Q: The target is a VOC family protein from Streptosporangiaceae.

Target sequence: MTLGITHLVHANVVCADFDRSFDFYTRVLGARLIGRVFEFDAAADFQAILDVTGSVRCKAALLTWSDDDAATYLDLLCFADERGEPVPRTAKQPGLARLGLRVRDMTATLARIREHDVPVVAGPVTLTPMPGRHRHVLTIRDPDGTMLNLMEFPELGSGRG

Starting minibinder: DDDDLFDEFGVNEDDFPPKDREIAREILRGLRDRFSPERLKNRLSDYDEDDLFQAFARKFGFNNTIREIRVLDKVLDELER

This is the structural model for those sequences.
Amino acid sequence: MTLGITHLVHANVVCADFDRSFDFYTRVLGARLIGRVFEFDAAADFQAILDVTGSVRCKAALLTWSDDDAATYLDLLCFADERGEPVPRTAKQPGLARLGLRVRDMTATLARIREHDVPVVAGPVTLTPMPGRHRHVLTIRDPDGTMLNLMEFPELGSGRG
Amino acid sequence: DDDDLFDEFGVNEDDFPPKDREIAREILRGLRDRFSPERLKNRLSDYDEDDLFQAFARKFGFNNTIREIRVLDKVLDELER
């Protein structure tokens, strides 16, 4: 018997400018808001869980690309009293490096990335991790520098018909 | 006590699929611990949702599933009507 971990509930991304990042994830990347945007002052329990102190005004959006209620979702969080500049991470820097997002069609993805003037960090590159298995991968960053791998799995098809 | 939670808040239990009703009941229970139903309805019309989110976080924590988040959103909608 282990700790009883069953799944990843969400990944949390902290942003410096909520409206900018919300627009990026929803309008550009096509994420959908689960419920509503919440603005709140973090209670002591929330502060203790995050190991932070002081008054903590938060704004949060829970975002999904899935119709599955059990899917991992993105928790976009902004601390209103922390307006510092983002510090982009590099691929070799220890810690959480990047998020992988599956896309249906890399050609369409590139067109949308160019339409919205999203800088491409790298790719697209086709990787072949094993015979008959291909990955078309593009690397971008969100507005605060969070690295995102946009990945097409051509052998699995669209999934959505 | 908790059998009357939906009535206390003026929320129609039939507006929720049976699978979601226990989640909705737990949310209403958390809100009742913070506010009277009448006080809560009066506040929902004119303020940020800080107190509602705090009540939700206290009862459910911040690691809710998509289903629980959607049920919360629906409960808030019903309270705002």

Every structure and outcome here is predicted, and none is measured.

Does the binder mutant F62M/N63S/T65I retain less affinity than the starting design?

A: Yes, it is predicted to retain less. Binder F62, in helix 4, originally rests against target F46, while N63 and T65 only graze the surface around target Y73. The mutant has no reliable placement. Losing the aromatic pairing may matter, but the three replacements cannot be separated.

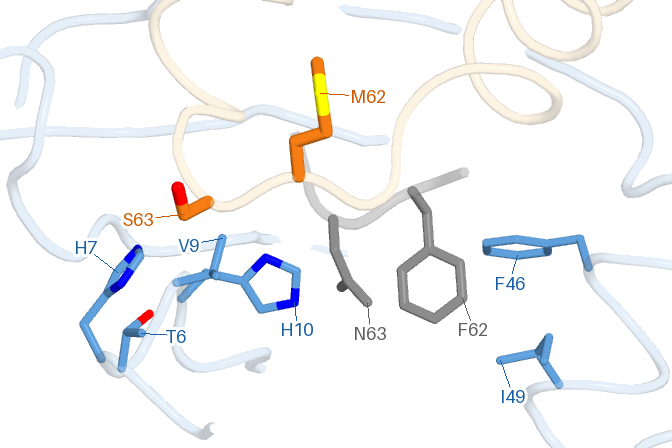
F62M/N63S overlaid on the earlier pose near target V9, H10 and F46, with old side chains gray, new ones orange and target residues blue. Each close-up shows one of several predicted models, with close polar atoms joined by dashes; the text goes by what most predictions agree on, which may be fewer bonds.

Q: How does E49K/D50R/N63S alter the interaction?

A: The predicted interaction is diminished, so the start remains the running best. Binder E49 forms a salt bridge with target R36, and binder D50 touches target F40 and hydrogen-bonds to the target D41 backbone. Lysine at 49 could repel that arginine, though the mutant's position is too uncertain to tell.

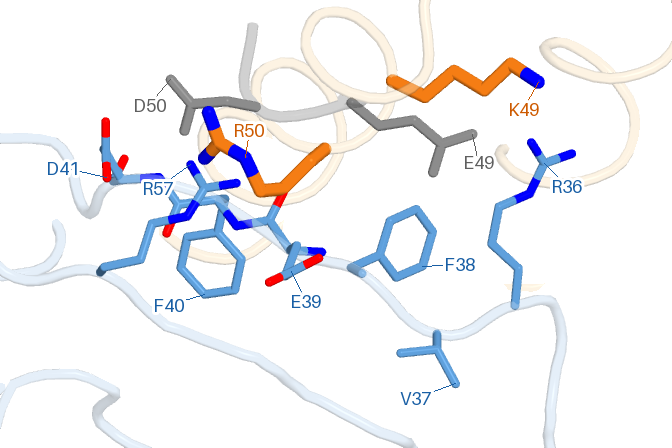
E49K/D50R overlaid on the earlier pose near target R36, F40 and D41.

Q: Does G61A/F62T hurt binding?

A: No, it helps greatly in the prediction and becomes the running best. Binder G61 has no steady contact, whereas A61 lies against target F38 and its backbone hydrogen-bonds to target Y73. T62 gives up packing with target F46, but its backbone bonds to target H10 and Y73. The binder shifts, gaining contacts with target F40, D41 and R57 while losing its E49 salt bridge. The pair probably lets helix 4 seat better.

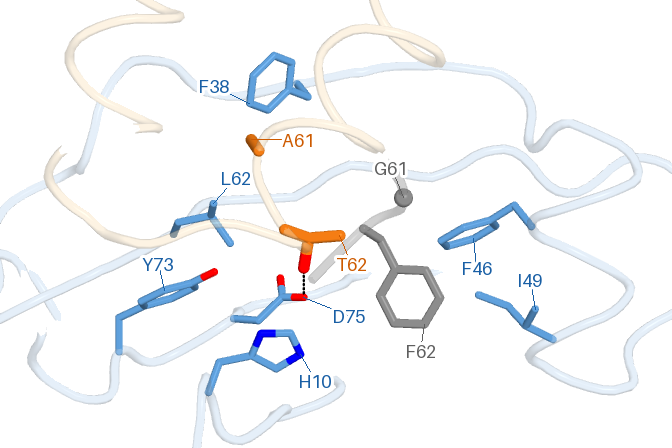
G61A/F62T with target H10, F38, F46 and Y73.

Q: Is it correct that D51S/R58Y/L76F outperforms the running best?

A: Yes, it is predicted to, and all three replacements carry forward. In helix 4, Y58 keeps the arginine's packing with target F38, F40 and A60, and trades a salt bridge to target D75 for packing and a hydrogen bond. S51 loses contact with target F40 and R57 but still bonds to the target D41 backbone, now without a like charge nearby. F76 leans on target R36 as leucine does. No single replacement can take the credit.

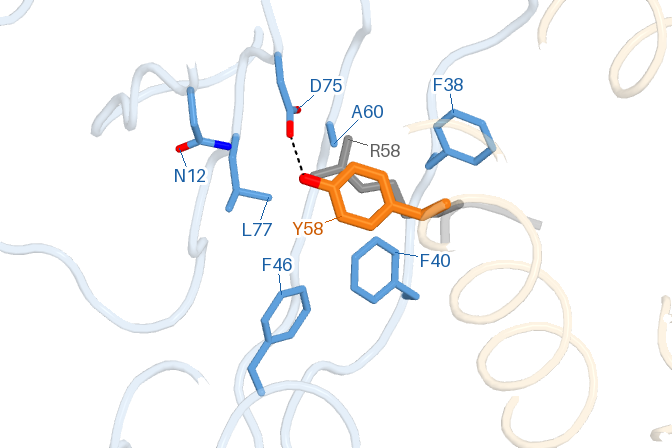
R58Y with target F38, F40, A60 and D75.

Q: Rank F6I/Q54I against the running best: which binds more strongly?

A: The running best, by a wide predicted margin. Binder F6 has no steady target contact, but Q54, in helix 4, lies against target E39 and hydrogen-bonds to its backbone. An isoleucine side chain cannot make that bond, which may be why no dependable pose emerges.

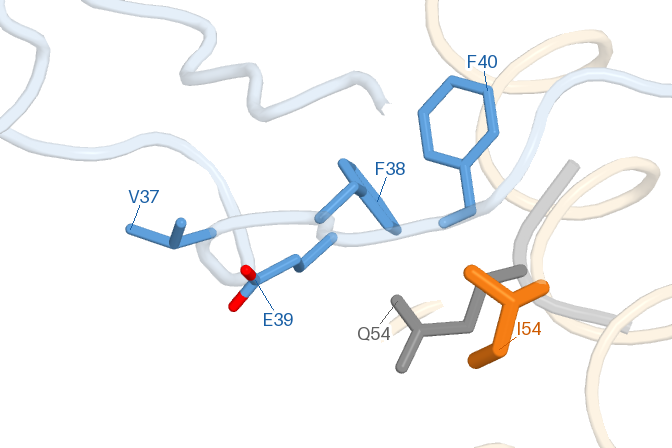
Q54I with target F38, E39 and F40.

Q: Does Q54I/D77T make the binder bind better?

A: No, predicted binding is far worse, with no clear docking position. Besides the glutamine that bonds to target E39, this mutant removes the helix 5 aspartate that forms a salt bridge with target R36. Either loss could contribute.

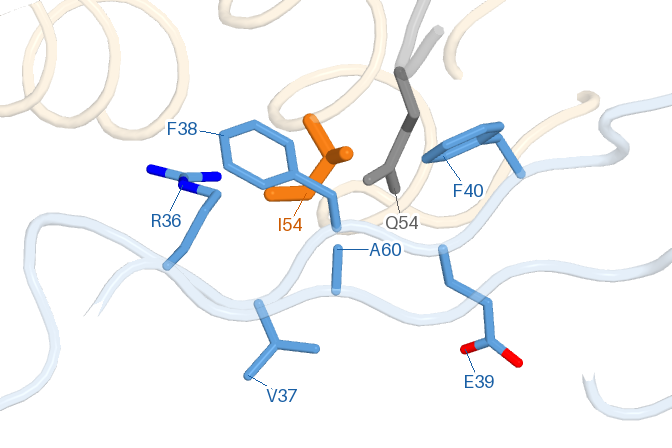
Q54I overlaid on the earlier pose near target F38, E39 and F40.

Q: Does E13P/S45A/F76L retain less affinity than the running best?

A: No, predicted affinity is about the same, and the running best stays. Binder positions 13 and 45 make no steady target contact before or after. Leucine and phenylalanine at 76 both touch target R36, suggesting the ring is dispensable.

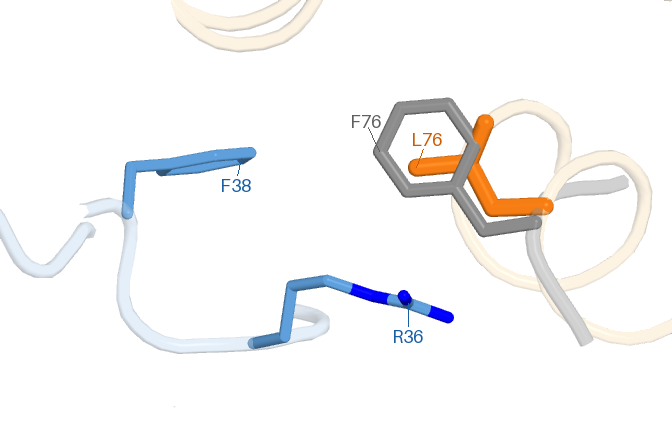
F76L with target R36 and F38.

Q: What does A57W/D73Q do to the interaction?

A: It diminishes the modelled interaction. Binder W57 keeps alanine's contact with target F38 and reaches target R36, but binder A61 loses its own contact with F38. In helix 5, Q73 bonds to the target R36 backbone but lacks aspartate's salt bridge. The extra bulk apparently does not repay these losses.

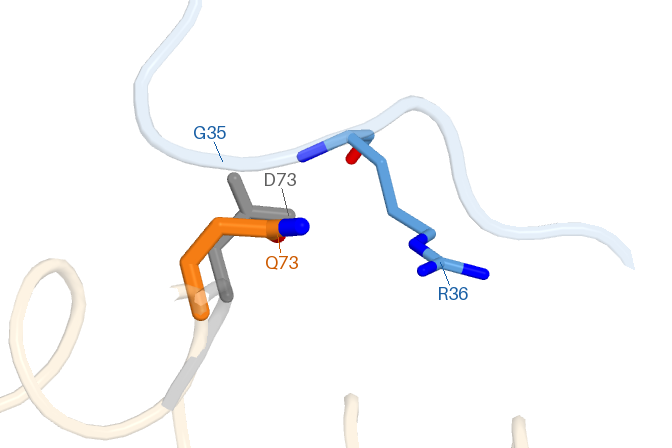
D73Q with target G35 and R36.

Q: Does N64D/I66A/I69F hurt binding?

A: Yes, predicted binding suffers badly, and the mutant cannot be placed reliably. Binder I66 and I69, in helix 5, cover a patch including target I34, L62 and Y73, while loop residue N64 bonds to that tyrosine through its backbone. Alanine may leave a gap, phenylalanine may crowd the patch, and the added charge could also matter.

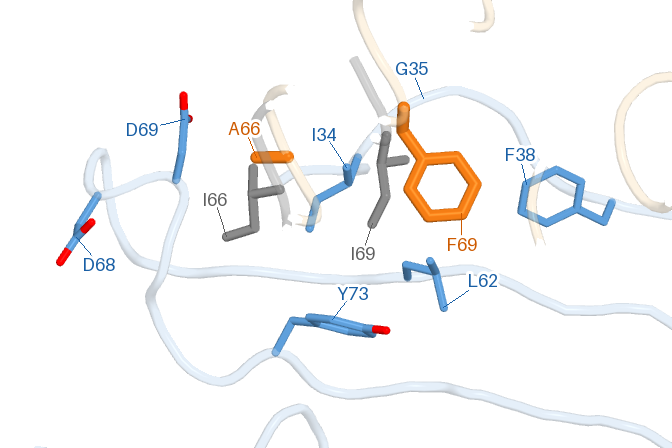
I66A/I69F with target I34, L62, D69 and Y73.

Q: Is it fair to say S51F/K59Y/F76Y outperforms the running best?

A: No, it is predicted to underperform. Binder F51 spreads over target E39, F40, D41 and R57 but loses serine's hydrogen bond. Y59 gives up lysine's salt bridge to target D45 and finds no steady partner, while Y76 still touches target R36. The lost polar contacts may be worth more than the added packing.

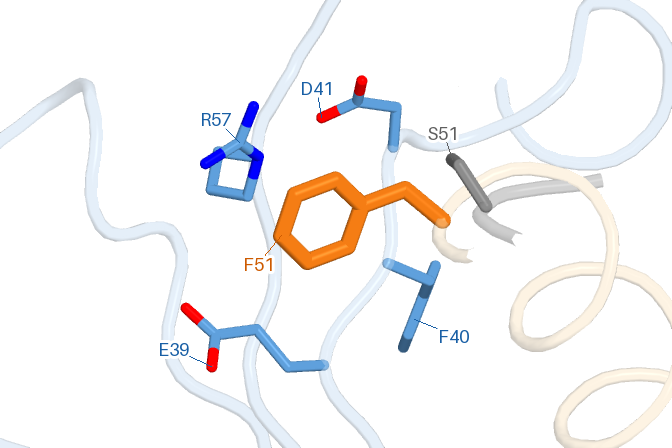
S51F with target E39, F40, D41 and R57.

Q: Which binds more strongly, S51D/Y58R or the running best?

A: The running best is predicted to bind far more strongly. These reversions restore salt bridges to target R57 and D75, yet put a negative charge back beside target D41, and binder Q54 loses its hold on target E39. Since F76 stays, this supports the value of S51 and Y58 as a pair.

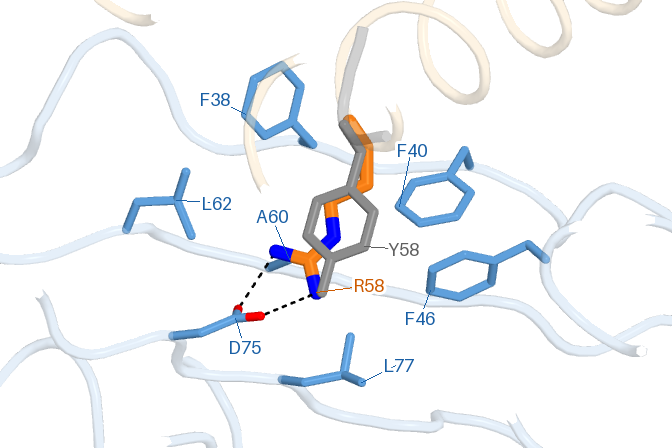
Y58R with target F38, F40, A60 and D75.

Q: Does N42E/Q54I improve binding?

A: No, computed binding is much worse. Binder position 42 has no steady target contact either way. I54 settles against target F38 and F40 instead of bonding to the target E39 backbone, while binder A55 and Y58 each lose some packing. Glutamine may help hold helix 4 in register.

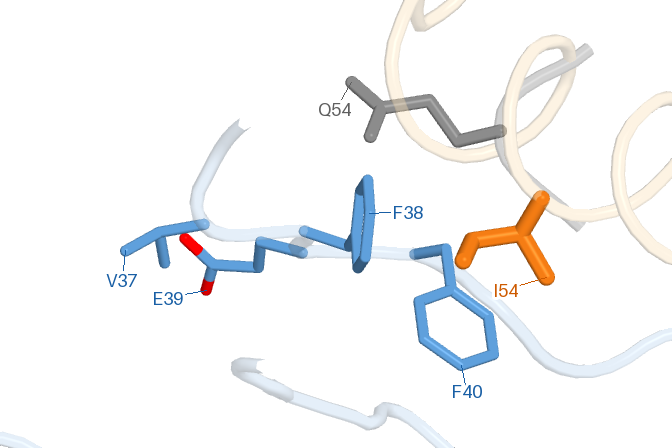
Q54I beside target V37, F38, E39 and F40.

Q: Does L72Q/F76L retain less affinity than the running best?

A: No, it is predicted to hold more, and it becomes the running best. In helix 5, L72 has no steady target contact and Q72 only brushes target F38, while position 76 still rests on target R36. F76L appears in an earlier neutral mutant, which hints at Q72, but the contacts do not explain the gain.

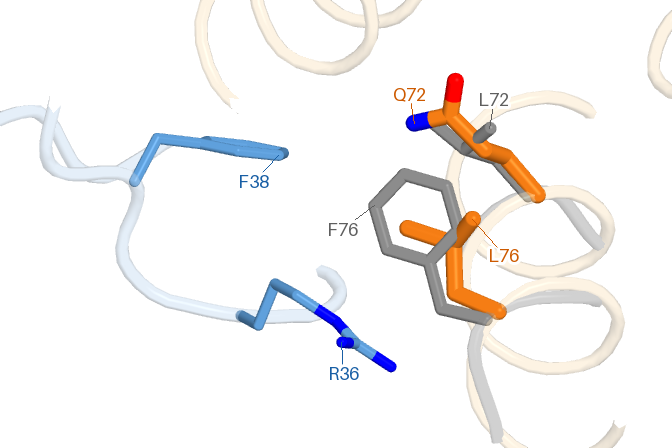
L72Q/F76L with target R36 and F38.

Q: How does Y58W/T62S/E80I change the interaction?

A: The predicted interaction is sharply diminished, leaving no trustworthy pose. Binder Y58 sits among target F38, F40, F46 and A60 and bonds to target D75, an arrangement tryptophan may not fit. Serine lacks the methyl that may help T62 pack against target L62, and I80 cannot keep glutamate's salt bridge to target R36.

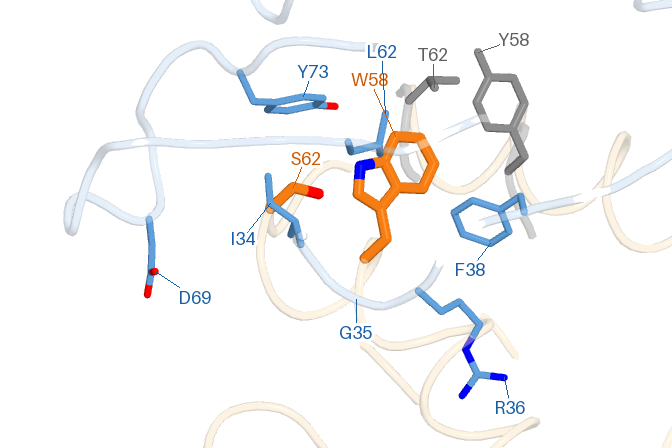
Y58W/T62S overlaid on the earlier pose, with target F38, L62 and Y73.

Q: Is Q54D/N64M harmful to binding?

A: Yes, it hurts predicted binding. Binder D54 still bonds to the target E39 backbone, though its packing moves to target F38, and M64 keeps the backbone bond to target Y73. However, binder T62, I66 and R67 each lose a contact, suggesting a looser fit around the loop.

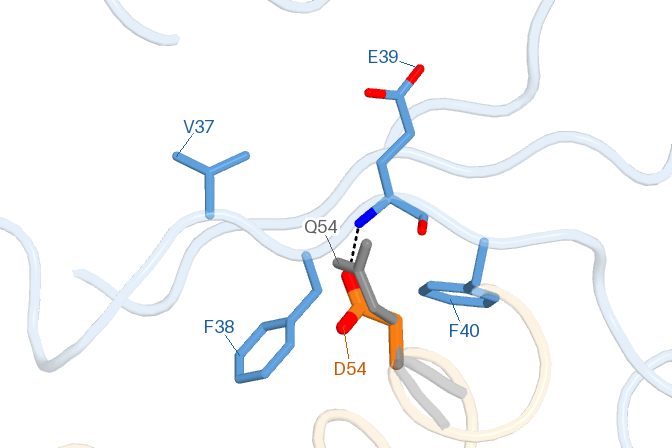
Q54D with target F38, E39 and F40.

Q: Does Q54I/A55G make binding any better?

A: No, it is expected to bind far worse, and its placement is unresolved. The replacements remove the side chain bonding to target E39 and the methyl resting on target F40. Glycine may also loosen helix 4.

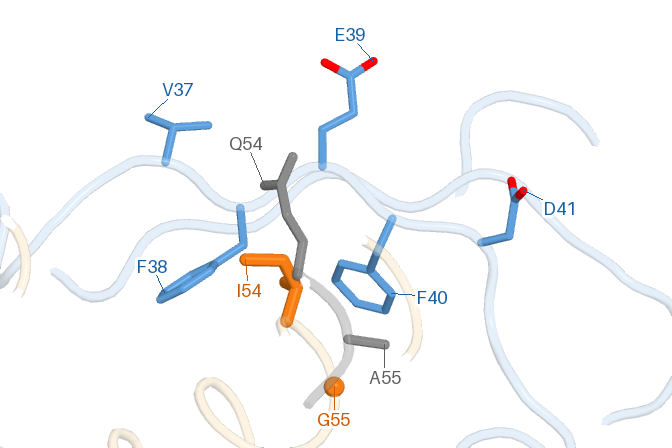
Q54I/A55G with target F38, E39, F40 and D41.

Q: Which design comes out best overall?

A: The one carrying D51S/R58Y/G61A/F62T/L72Q, with position 76 back at leucine. It is predicted to bind far better than the start, and its interface is modelled with confidence.

Final sequence: DDDDLFDEFGVNEDDFPPKDREIAREILRGLRDRFSPERLKNRLSDYDEDSLFQAFAYKFATNNTIREIRVQDKVLDELER

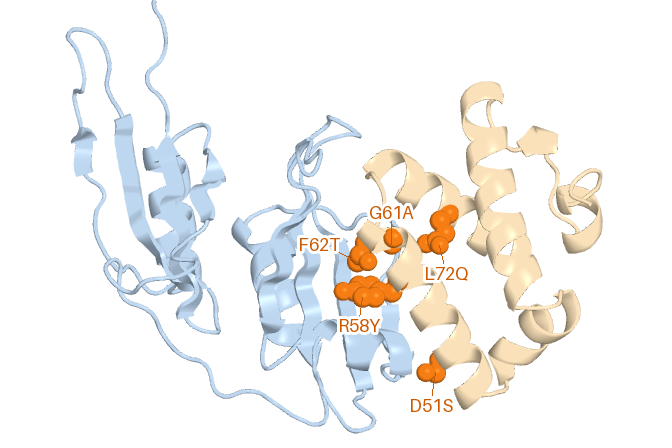
The final complex, with the target pale blue, the binder pale orange and side chains differing from the start as orange spheres.

Q: What does this target want from a binder?

A: Along helix 4, the predictions favor tyrosine at 58, between the target's phenylalanines and D75, together with a small, neutral hydrogen-bonding residue at 51. They also favor glutamine at 54 for the target E39 backbone, alanines at 55, 57 and 61 against target F40 and F38, lysine at 59 for target D45, and threonine at 62.

Along helix 5, they favor isoleucines at 66 and 69 over target I34 and Y73, and acidic residues at 73, 77 and 80 around target R36. Leucine suffices at 76, accompanied by glutamine at 72.

The most consistent thing to avoid is isoleucine at 54, since every mutant containing it is predicted to bind far worse. Mutants that put bulky rings at 51 or 57, or remove salt bridges to target R36 or D45 by replacing the charged residue, also fare worse. Because the replacements come in groups, these preferences for individual positions remain inferences.